Engineer: The target is RNA polymerase-binding transcription factor DksA: MTEQELLAQPDAAYMDEAQQDFFRDLLLRQRQELQARIEGEFGELRDLERPSDEADLASREEQRQWQLRLLEREKKLLDKIDEALERLARGDYGWCQETGEPIGLRRLLLRPTATLCIEAKERQEKRERHVRHN

The starting minibinder is: MSALEVIEELIGEFSSDTEVVIYLSEAKSYVSKFKKSRGGNGEGELSDKEAQNLHKAIRLLIKVFDRLTKNGADEKEIKKVKELIDELLSML

The two are predicted to dock like this:
């Protein structure tokens, strides 16, 4: 099923078997691509450990920090993909964990790992900003 | 100066280094795609595609940084690349 066909379905079909299969395939493809990328980035990180002169050491440490930040974000995304696949297995995928409302196909196409509808996500972000500023 | 303007300036500066130009041109393409999908205001949650475009641009710019430092490029130009990488990472 294509993305066009997915979005043309009636609201009553929300998260039926065909739609769940669509997102399962999407998440599995994203998982595979992400895993390969993480493996390659580990290889680049190991290459930065080779001995070099003093100026090269500072440069390598900057590259190491950048690669670690990218790797951390990718590993968090991999965890979220696995959690989304678990929600599909349980039948919980596509429904807001806070409100029970549909997350929505368009939002899930942009963010397949989303667990909250846009309204609930906005409330969560407000609470997080308030705590940080206290 | 915008990220796209900085990349163009670097392409001009290092036009004789084909590998650097290739990395910078590809990074420019990913930054352009990112800015186009943001609609110009830069607010709100990043989509997966937006984050992916930033990620790919950053990786290419790290390759530029590596090559410029190994080739002993002017420290001013290396600093531009570093600041660009840091700016894009802050958006992720």
């Amino acid at each position: 099923m294509t993305e066009q066909e997915l979005l043309a379905q009636p609201d009553a079909a929300y998260m039926d078997e065909a739609q769940q299969d669509f997102f399962r395939d999407l998440l599995l493809r994203q998982r595979q691509e992400l895993q390969a990328r993480i493996e390659g980035e580990f290889g680049e990180l190991r290459d930065l450990e080779r001995p070099s002169d003093e100026a090269d050491l500072a440069s390598r440490e900057e590259q190491r920090q950048w690669q670690l930040r990218l790797l951390e974000r990718e590993k968090k995304l991999l965890d979220k993909i696995d959690e989304a696949l678990e929600r599909l297995a349980r039948g919980d995928y596509g429904w807001c964990q806070e409100t029970g409302e549909p997350i929505g196909l368009r939002r899930l196409l942009l963010r397949p790992t989303a667990t909250l509808c846009i309204e609930a996500k906005e409330r969560q972000e407000k609470r997080e900003r308030h705590v940080r500023h206290n | 100066m915008s990220a796209l303007e900085v990349i163009e300036e670097l392409i001009g500066e290092f036009s004789s280094d084909t590998e650097v130009v290739i990395y910078l041109s590809e990074a420019k393409s990913y930054v352009s795609k990112f800015k186009k999908s943001r609609g110009g205001n830069g607010e709100g949650e990043l989509s997966d595609k937006e984050a992916q475009n930033l990620h790919k641009a950053i990786r290419l710019l790290i390759k530029v940084f590596d090559r410029l430092t190994k080739n002993g490029a002017d420290e001013k130009e290396i600093k531009k690349v570093k600041e660009l990488i840091d700016e894009l990472l802050s958006m992720l």

Analyst: Every structure and binding effect here comes from prediction, not laboratory measurement.

Engineer: How does binding fare with the binder mutations asparagine 41 to aspartate and aspartate 48 to asparagine?

Analyst: Predicted binding is impaired. Binder Asn48 trades a backbone hydrogen bond with target Leu110 for contacts with target Gln30 and Leu77. Target Arg111 gains salt bridges to binder Asp41 and Glu50 but loses its pairing with binder Glu45.

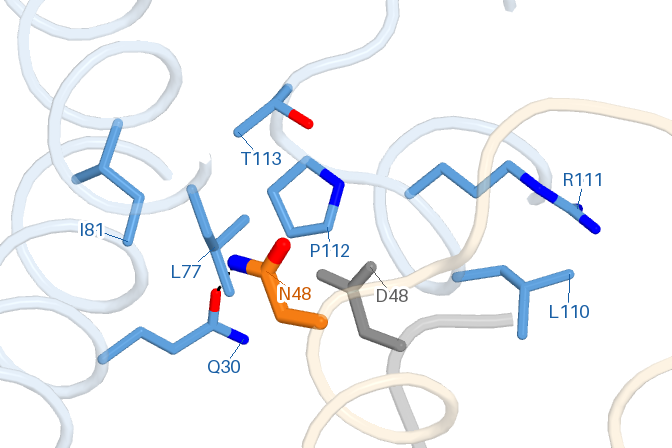
Aspartate 48 to asparagine near target Gln30 and Leu110, with the old side chain gray, the new orange and target residues blue. Each close-up shows one of several predicted models, with close polar atoms joined by dashes; only those that persist from model to model count as bonds in the text.

Engineer: Would leucine 46 to lysine with arginine 59 to isoleucine be preferred over the parent sequence?

Analyst: No, the parent is predicted to bind better. Binder position 46 keeps its backbone bond, but Ile59 cannot form arginine's salt bridges to target Glu41 and Glu44.

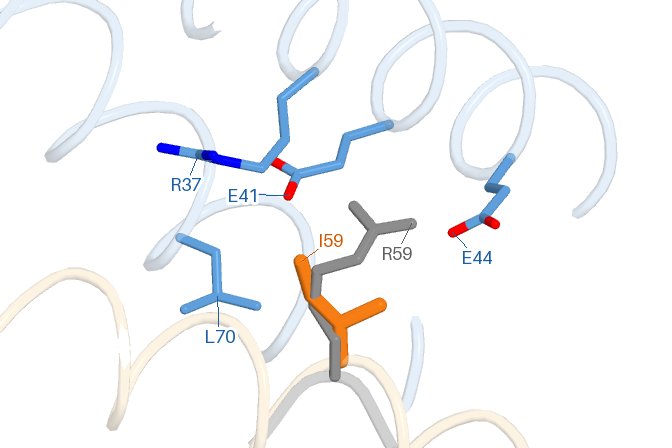
Arginine 59 to isoleucine near target Glu41 and Glu44.

Engineer: Is the effect of glutamate 45 to glutamine with aspartate 66 to leucine positive, negative or null?

Analyst: Negative for predicted affinity. Neutralising binder position 45 removes its salt bridges to target Arg107 and Arg111, while leucine touches target Gln63 without the former hydrogen bond.

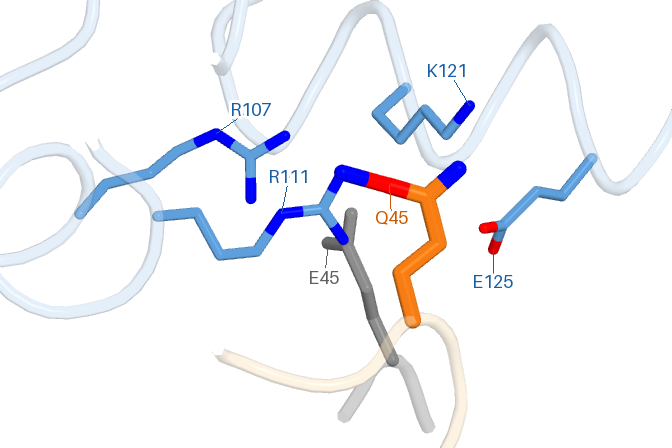
Glutamate 45 to glutamine near target Arg107, Arg111 and Lys121.

Engineer: Does aspartate 66 to asparagine with isoleucine 85 to leucine hurt or help?

Analyst: It hurts modelled binding greatly. The new residues keep their respective target partners, Gln63 and Trp66, and the mixed changes elsewhere do not readily explain such a drop.

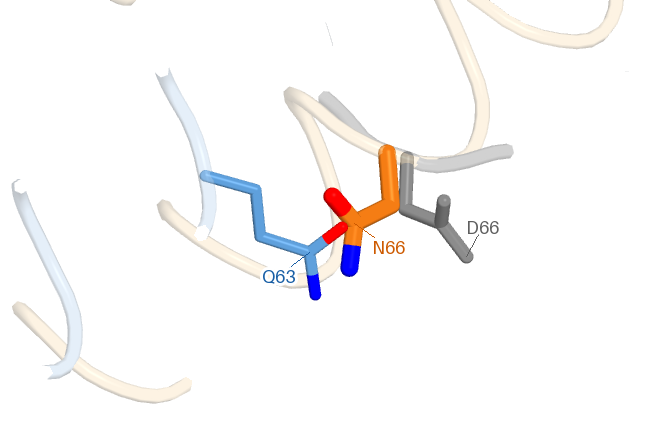
Aspartate 66 to asparagine beside target Gln63.

Engineer: What is the effect of glutamine 52 to phenylalanine with isoleucine 85 to valine?

Analyst: Negative, as modelled. Phenylalanine, like glutamine, only grazes target Arg37, and valine still meets target Trp66. Binder His55 loses hydrogen bonds to target Glu41 and Glu74, which may contribute.

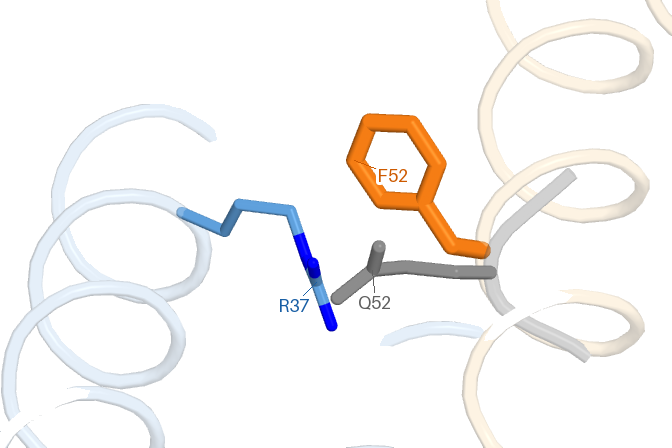
Glutamine 52 to phenylalanine beside target Arg37.

Engineer: Characterise the outcome of glutamate 45 to asparagine with phenylalanine 65 to alanine.

Analyst: Predicted binding is severely impaired. The binder's loop loses salt bridges to target Arg107 and Arg111, and alanine is too small to replace the ring lying against target Ser59, Gln63 and Trp66.

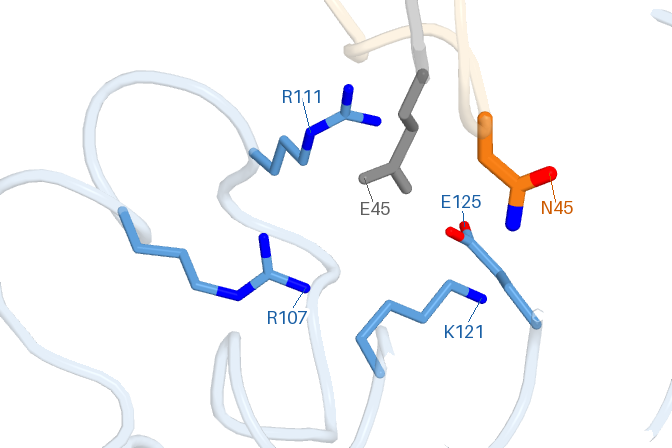
Glutamate 45 to asparagine near target Arg107 and Arg111.

Engineer: Would a candidate with aspartate 48 to asparagine and glutamine 52 to methionine be preferred?

Analyst: Yes, it is expected to bind better and becomes the parent sequence. On binder helix 3, Asn48 keeps the backbone bond to target Leu110 and adds hydrogen bonds to target Gln30 and Thr113. Flexible, nonpolar methionine settles against target Gln30, Glu33 and Leu77, where glutamine made little contact. Asn48 also appears in a losing candidate, so its value may depend on the accompanying mutation.

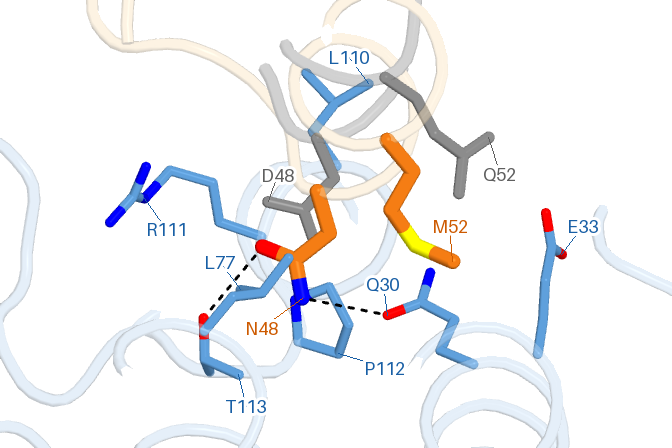
Aspartate 48 to asparagine and glutamine 52 to methionine near target Gln30, Leu77 and Thr113.

Engineer: Is leucine 46 to glutamine with threonine 69 to leucine positive, negative or null for affinity?

Analyst: Negative, by prediction. Binder position 46 retains its backbone bond to target Arg111. Losing threonine's hydroxyl replaces a hydrogen bond to target Ser59 with simple packing, perhaps a poor trade.

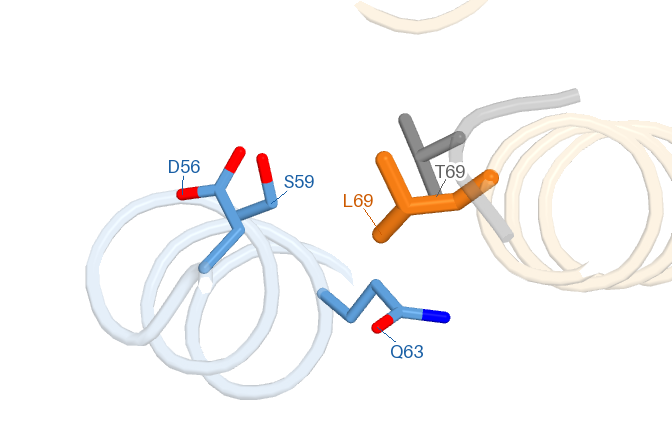
Threonine 69 to leucine near target Ser59.

Engineer: Say whether arginine 59 to glutamine with phenylalanine 65 to tyrosine hurts or helps.

Analyst: It helps predicted binding, and both mutations join the parent sequence. Binder Gln59 gives up salt bridges to target Glu41 and Glu74, but removes a positive charge beside target Arg37 and hydrogen-bonds to target Gln67. Tyrosine preserves most of the ring's packing and adds a hydrogen bond to target Glu62. Either mutation could supply the gain.

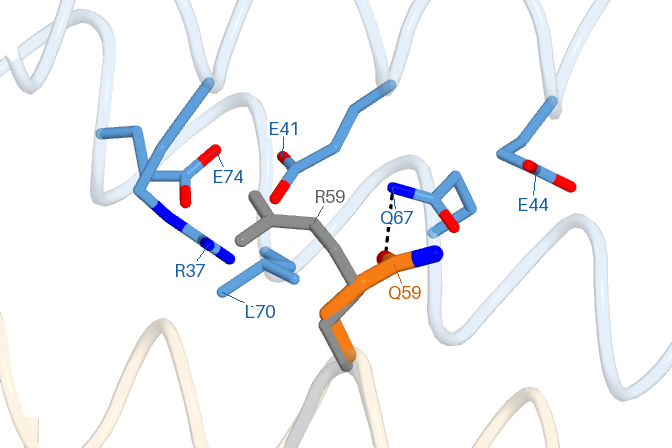
Arginine 59 to glutamine near target Arg37, Glu41 and Gln67.

Engineer: Briefly, what is the effect of glutamate 45 to glycine with leucine 92 to methionine?

Analyst: Negative for computed binding. Methionine rests on target Arg73 as leucine does, but glycine forfeits the salt bridges to target Arg107 and Arg111. The binder shifts, and its Asn48 loses the backbone bond to target Leu110.

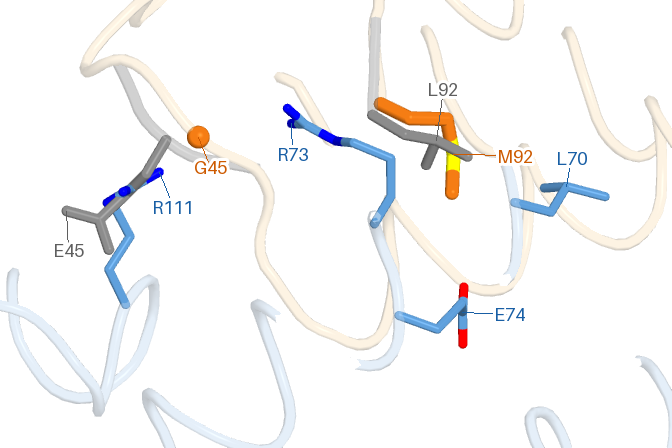
Glutamate 45 to glycine and leucine 92 to methionine near target Arg111 and Arg73, with the old binder overlaid on the new pose.

Engineer: How does binding fare with glutamate 45 to arginine and aspartate 66 to leucine?

Analyst: It is sharply impaired in the prediction. Charge reversal replaces the loop's salt bridges with likely repulsion from target Lys80 and Lys121. Leucine again sacrifices the hydrogen bond to target Gln63.

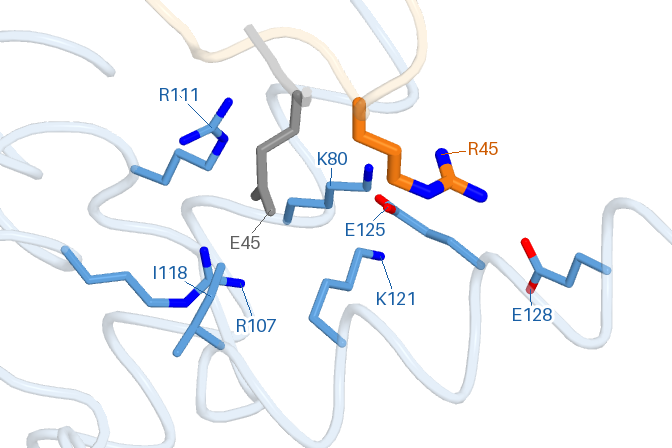
Glutamate 45 to arginine near target Lys80, Arg111 and Lys121.

Engineer: Would leucine 46 to tyrosine with methionine 52 to asparagine beat the parent sequence?

Analyst: No, the parent's predicted binding is far better. Tyrosine, like leucine, scarcely reaches the target. The shorter, polar asparagine meets target Arg37 instead of Gln30, Glu33 and Leu77, and the binder changes position.

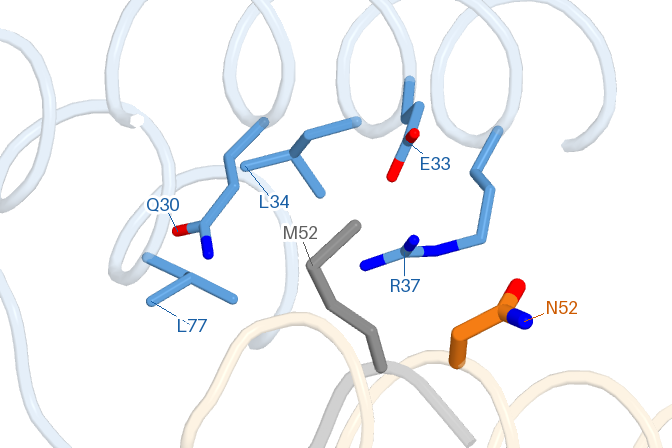
Methionine 52 to asparagine near target Gln30, Arg37 and Leu77.

Engineer: Is asparagine 48 to tyrosine with tyrosine 65 to histidine positive, negative or null?

Analyst: Negative for expected affinity. Binder Tyr48 takes over target Gln30, Glu33 and Leu77, apparently displacing binder Met52. Histidine keeps contact with target Trp66 but hydrogen-bonds to target Gln63 instead of Glu62.

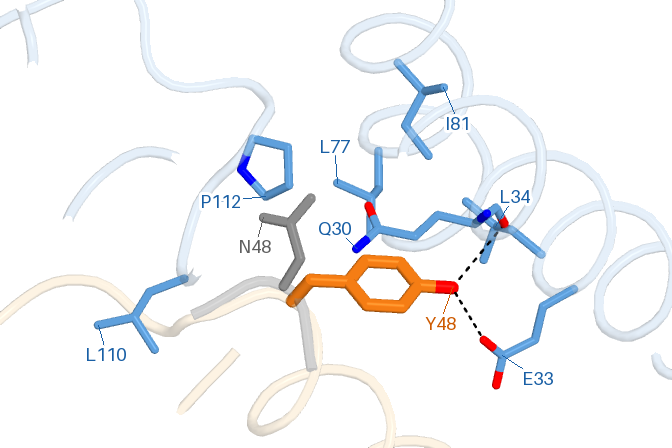
Asparagine 48 to tyrosine near target Gln30, Glu33 and Leu77.

Engineer: Does histidine 55 to serine with isoleucine 62 to methionine help or hurt?

Analyst: It hurts predicted binding badly. Serine seems too short to replace histidine's packing against target Leu70 and Glu74, although methionine retains target Trp66 and also reaches Gln67.

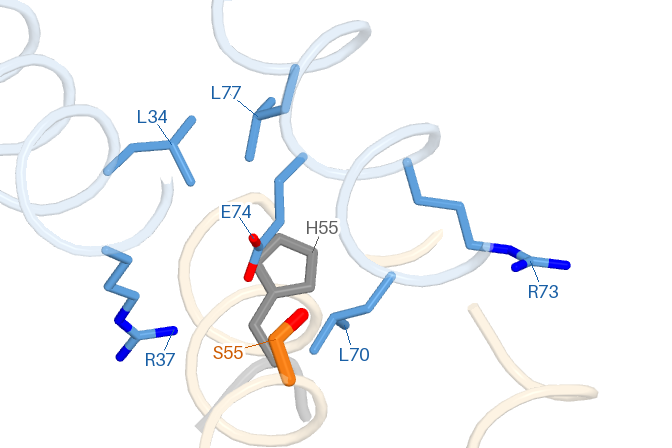
Histidine 55 to serine near target Arg37, Leu70 and Glu74.

Engineer: In short, what is the effect of aspartate 66 to histidine with aspartate 86 to isoleucine?

Analyst: Strongly negative, as modelled. Histidine preserves the contacts with target Gln63. On binder helix 4, nonpolar isoleucine loses aspartate's hydrogen bond to target Trp66 and salt bridge to target Arg69, plausibly part of the cost.

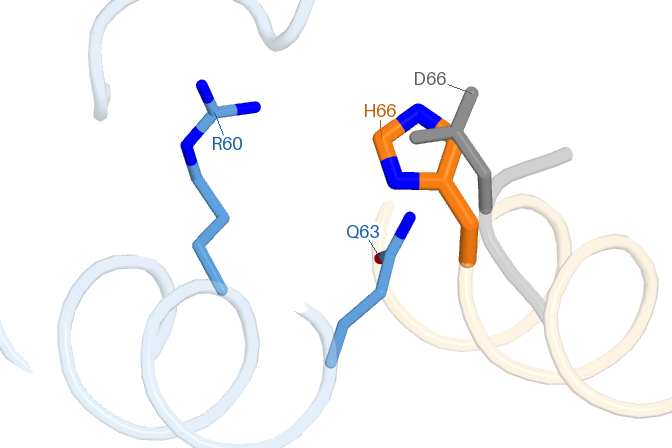
Aspartate 66 to histidine near target Arg60 and Gln63.

Engineer: Characterise the outcome of asparagine 48 to arginine with leucine 89 to valine.

Analyst: Computed binding is greatly impaired. Arginine loses the hydrogen bonds to target Gln30 and Thr113, and binder Met52 loses its packing. The smaller valine keeps target Arg69 but no longer covers Trp66 and Leu70.

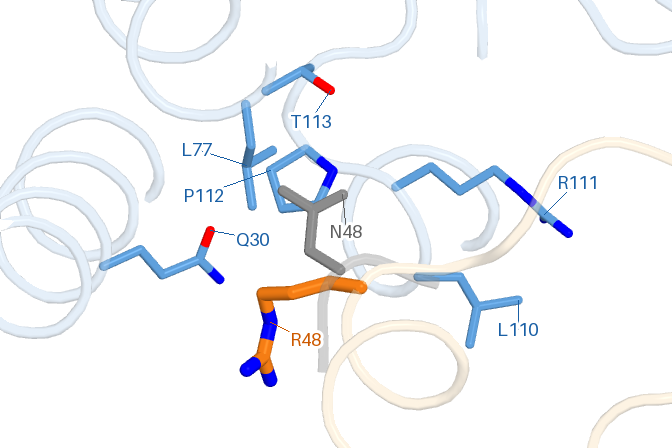
Asparagine 48 to arginine near target Gln30, Leu110 and Thr113.

Engineer: Would leucine 46 to phenylalanine with isoleucine 85 to tyrosine be preferred?

Analyst: No, predicted binding is about equal, so the parent sequence stays. Binder Phe46 gains a backbone bond to target Arg111, and tyrosine adds a hydrogen bond to target Trp66's backbone. Binder Asp86 and Leu89 lose contacts with that tryptophan, possibly cancelling the gains.

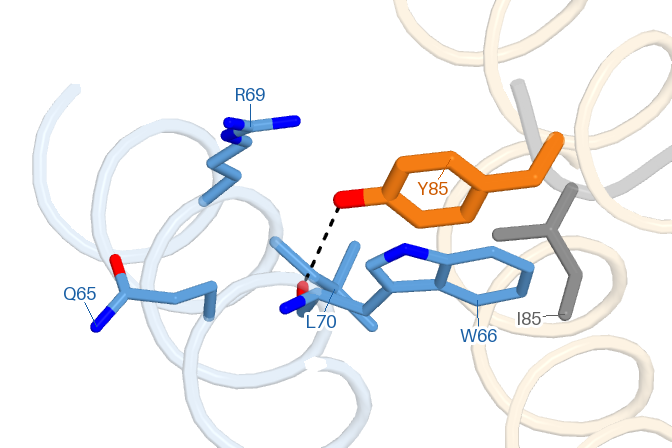
Isoleucine 85 to tyrosine near target Trp66 and Arg69.

Engineer: Which candidate is best overall?

Analyst: The one combining aspartate 48 to asparagine, glutamine 52 to methionine, arginine 59 to glutamine and phenylalanine 65 to tyrosine. Its interface is confidently modelled, and its predicted binding is far better than the starting design's.

Its sequence is: MSALEVIEELIGEFSSDTEVVIYLSEAKSYVSKFKKSRGGNGEGELSNKEAMNLHKAIQLLIKVYDRLTKNGADEKEIKKVKELIDELLSML

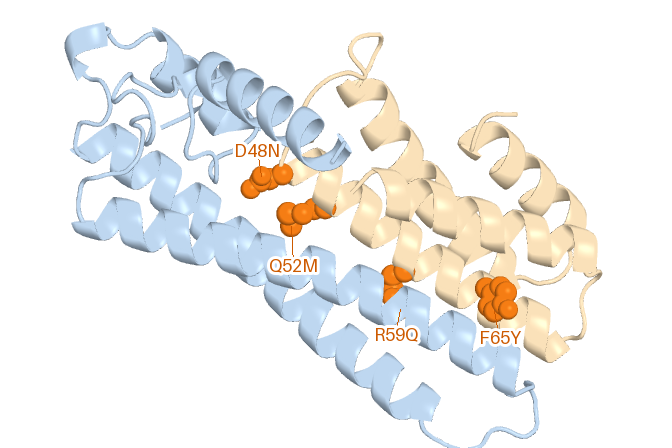
The whole final complex, with the target pale blue, the binder pale orange and the changed side chains as orange spheres.

Engineer: What does this target want from a binder?

Analyst: The predictions favor an acidic residue at binder loop position 45, facing target Arg107 and Arg111. Along binder helix 3, they favor compact, hydrogen-bonding Asn48, flexible hydrophobic Met52, the ring of His55, neutral polar Gln59 and aromatic Tyr65, with Asp66 and Thr69 retained. Around target Trp66, they favor hydrophobic packing from binder Ile62, Ile85 and Leu89, with binder Asp86 and Lys82 pairing with target Arg69 and Glu62.

Because the mutations come in pairs, individual preferences remain inferences. Still, the predictions disfavor candidates that remove the binder's negative charge at 45 or 86, crowd position 48, or shrink the side chains at 52, 55, 65 or 89.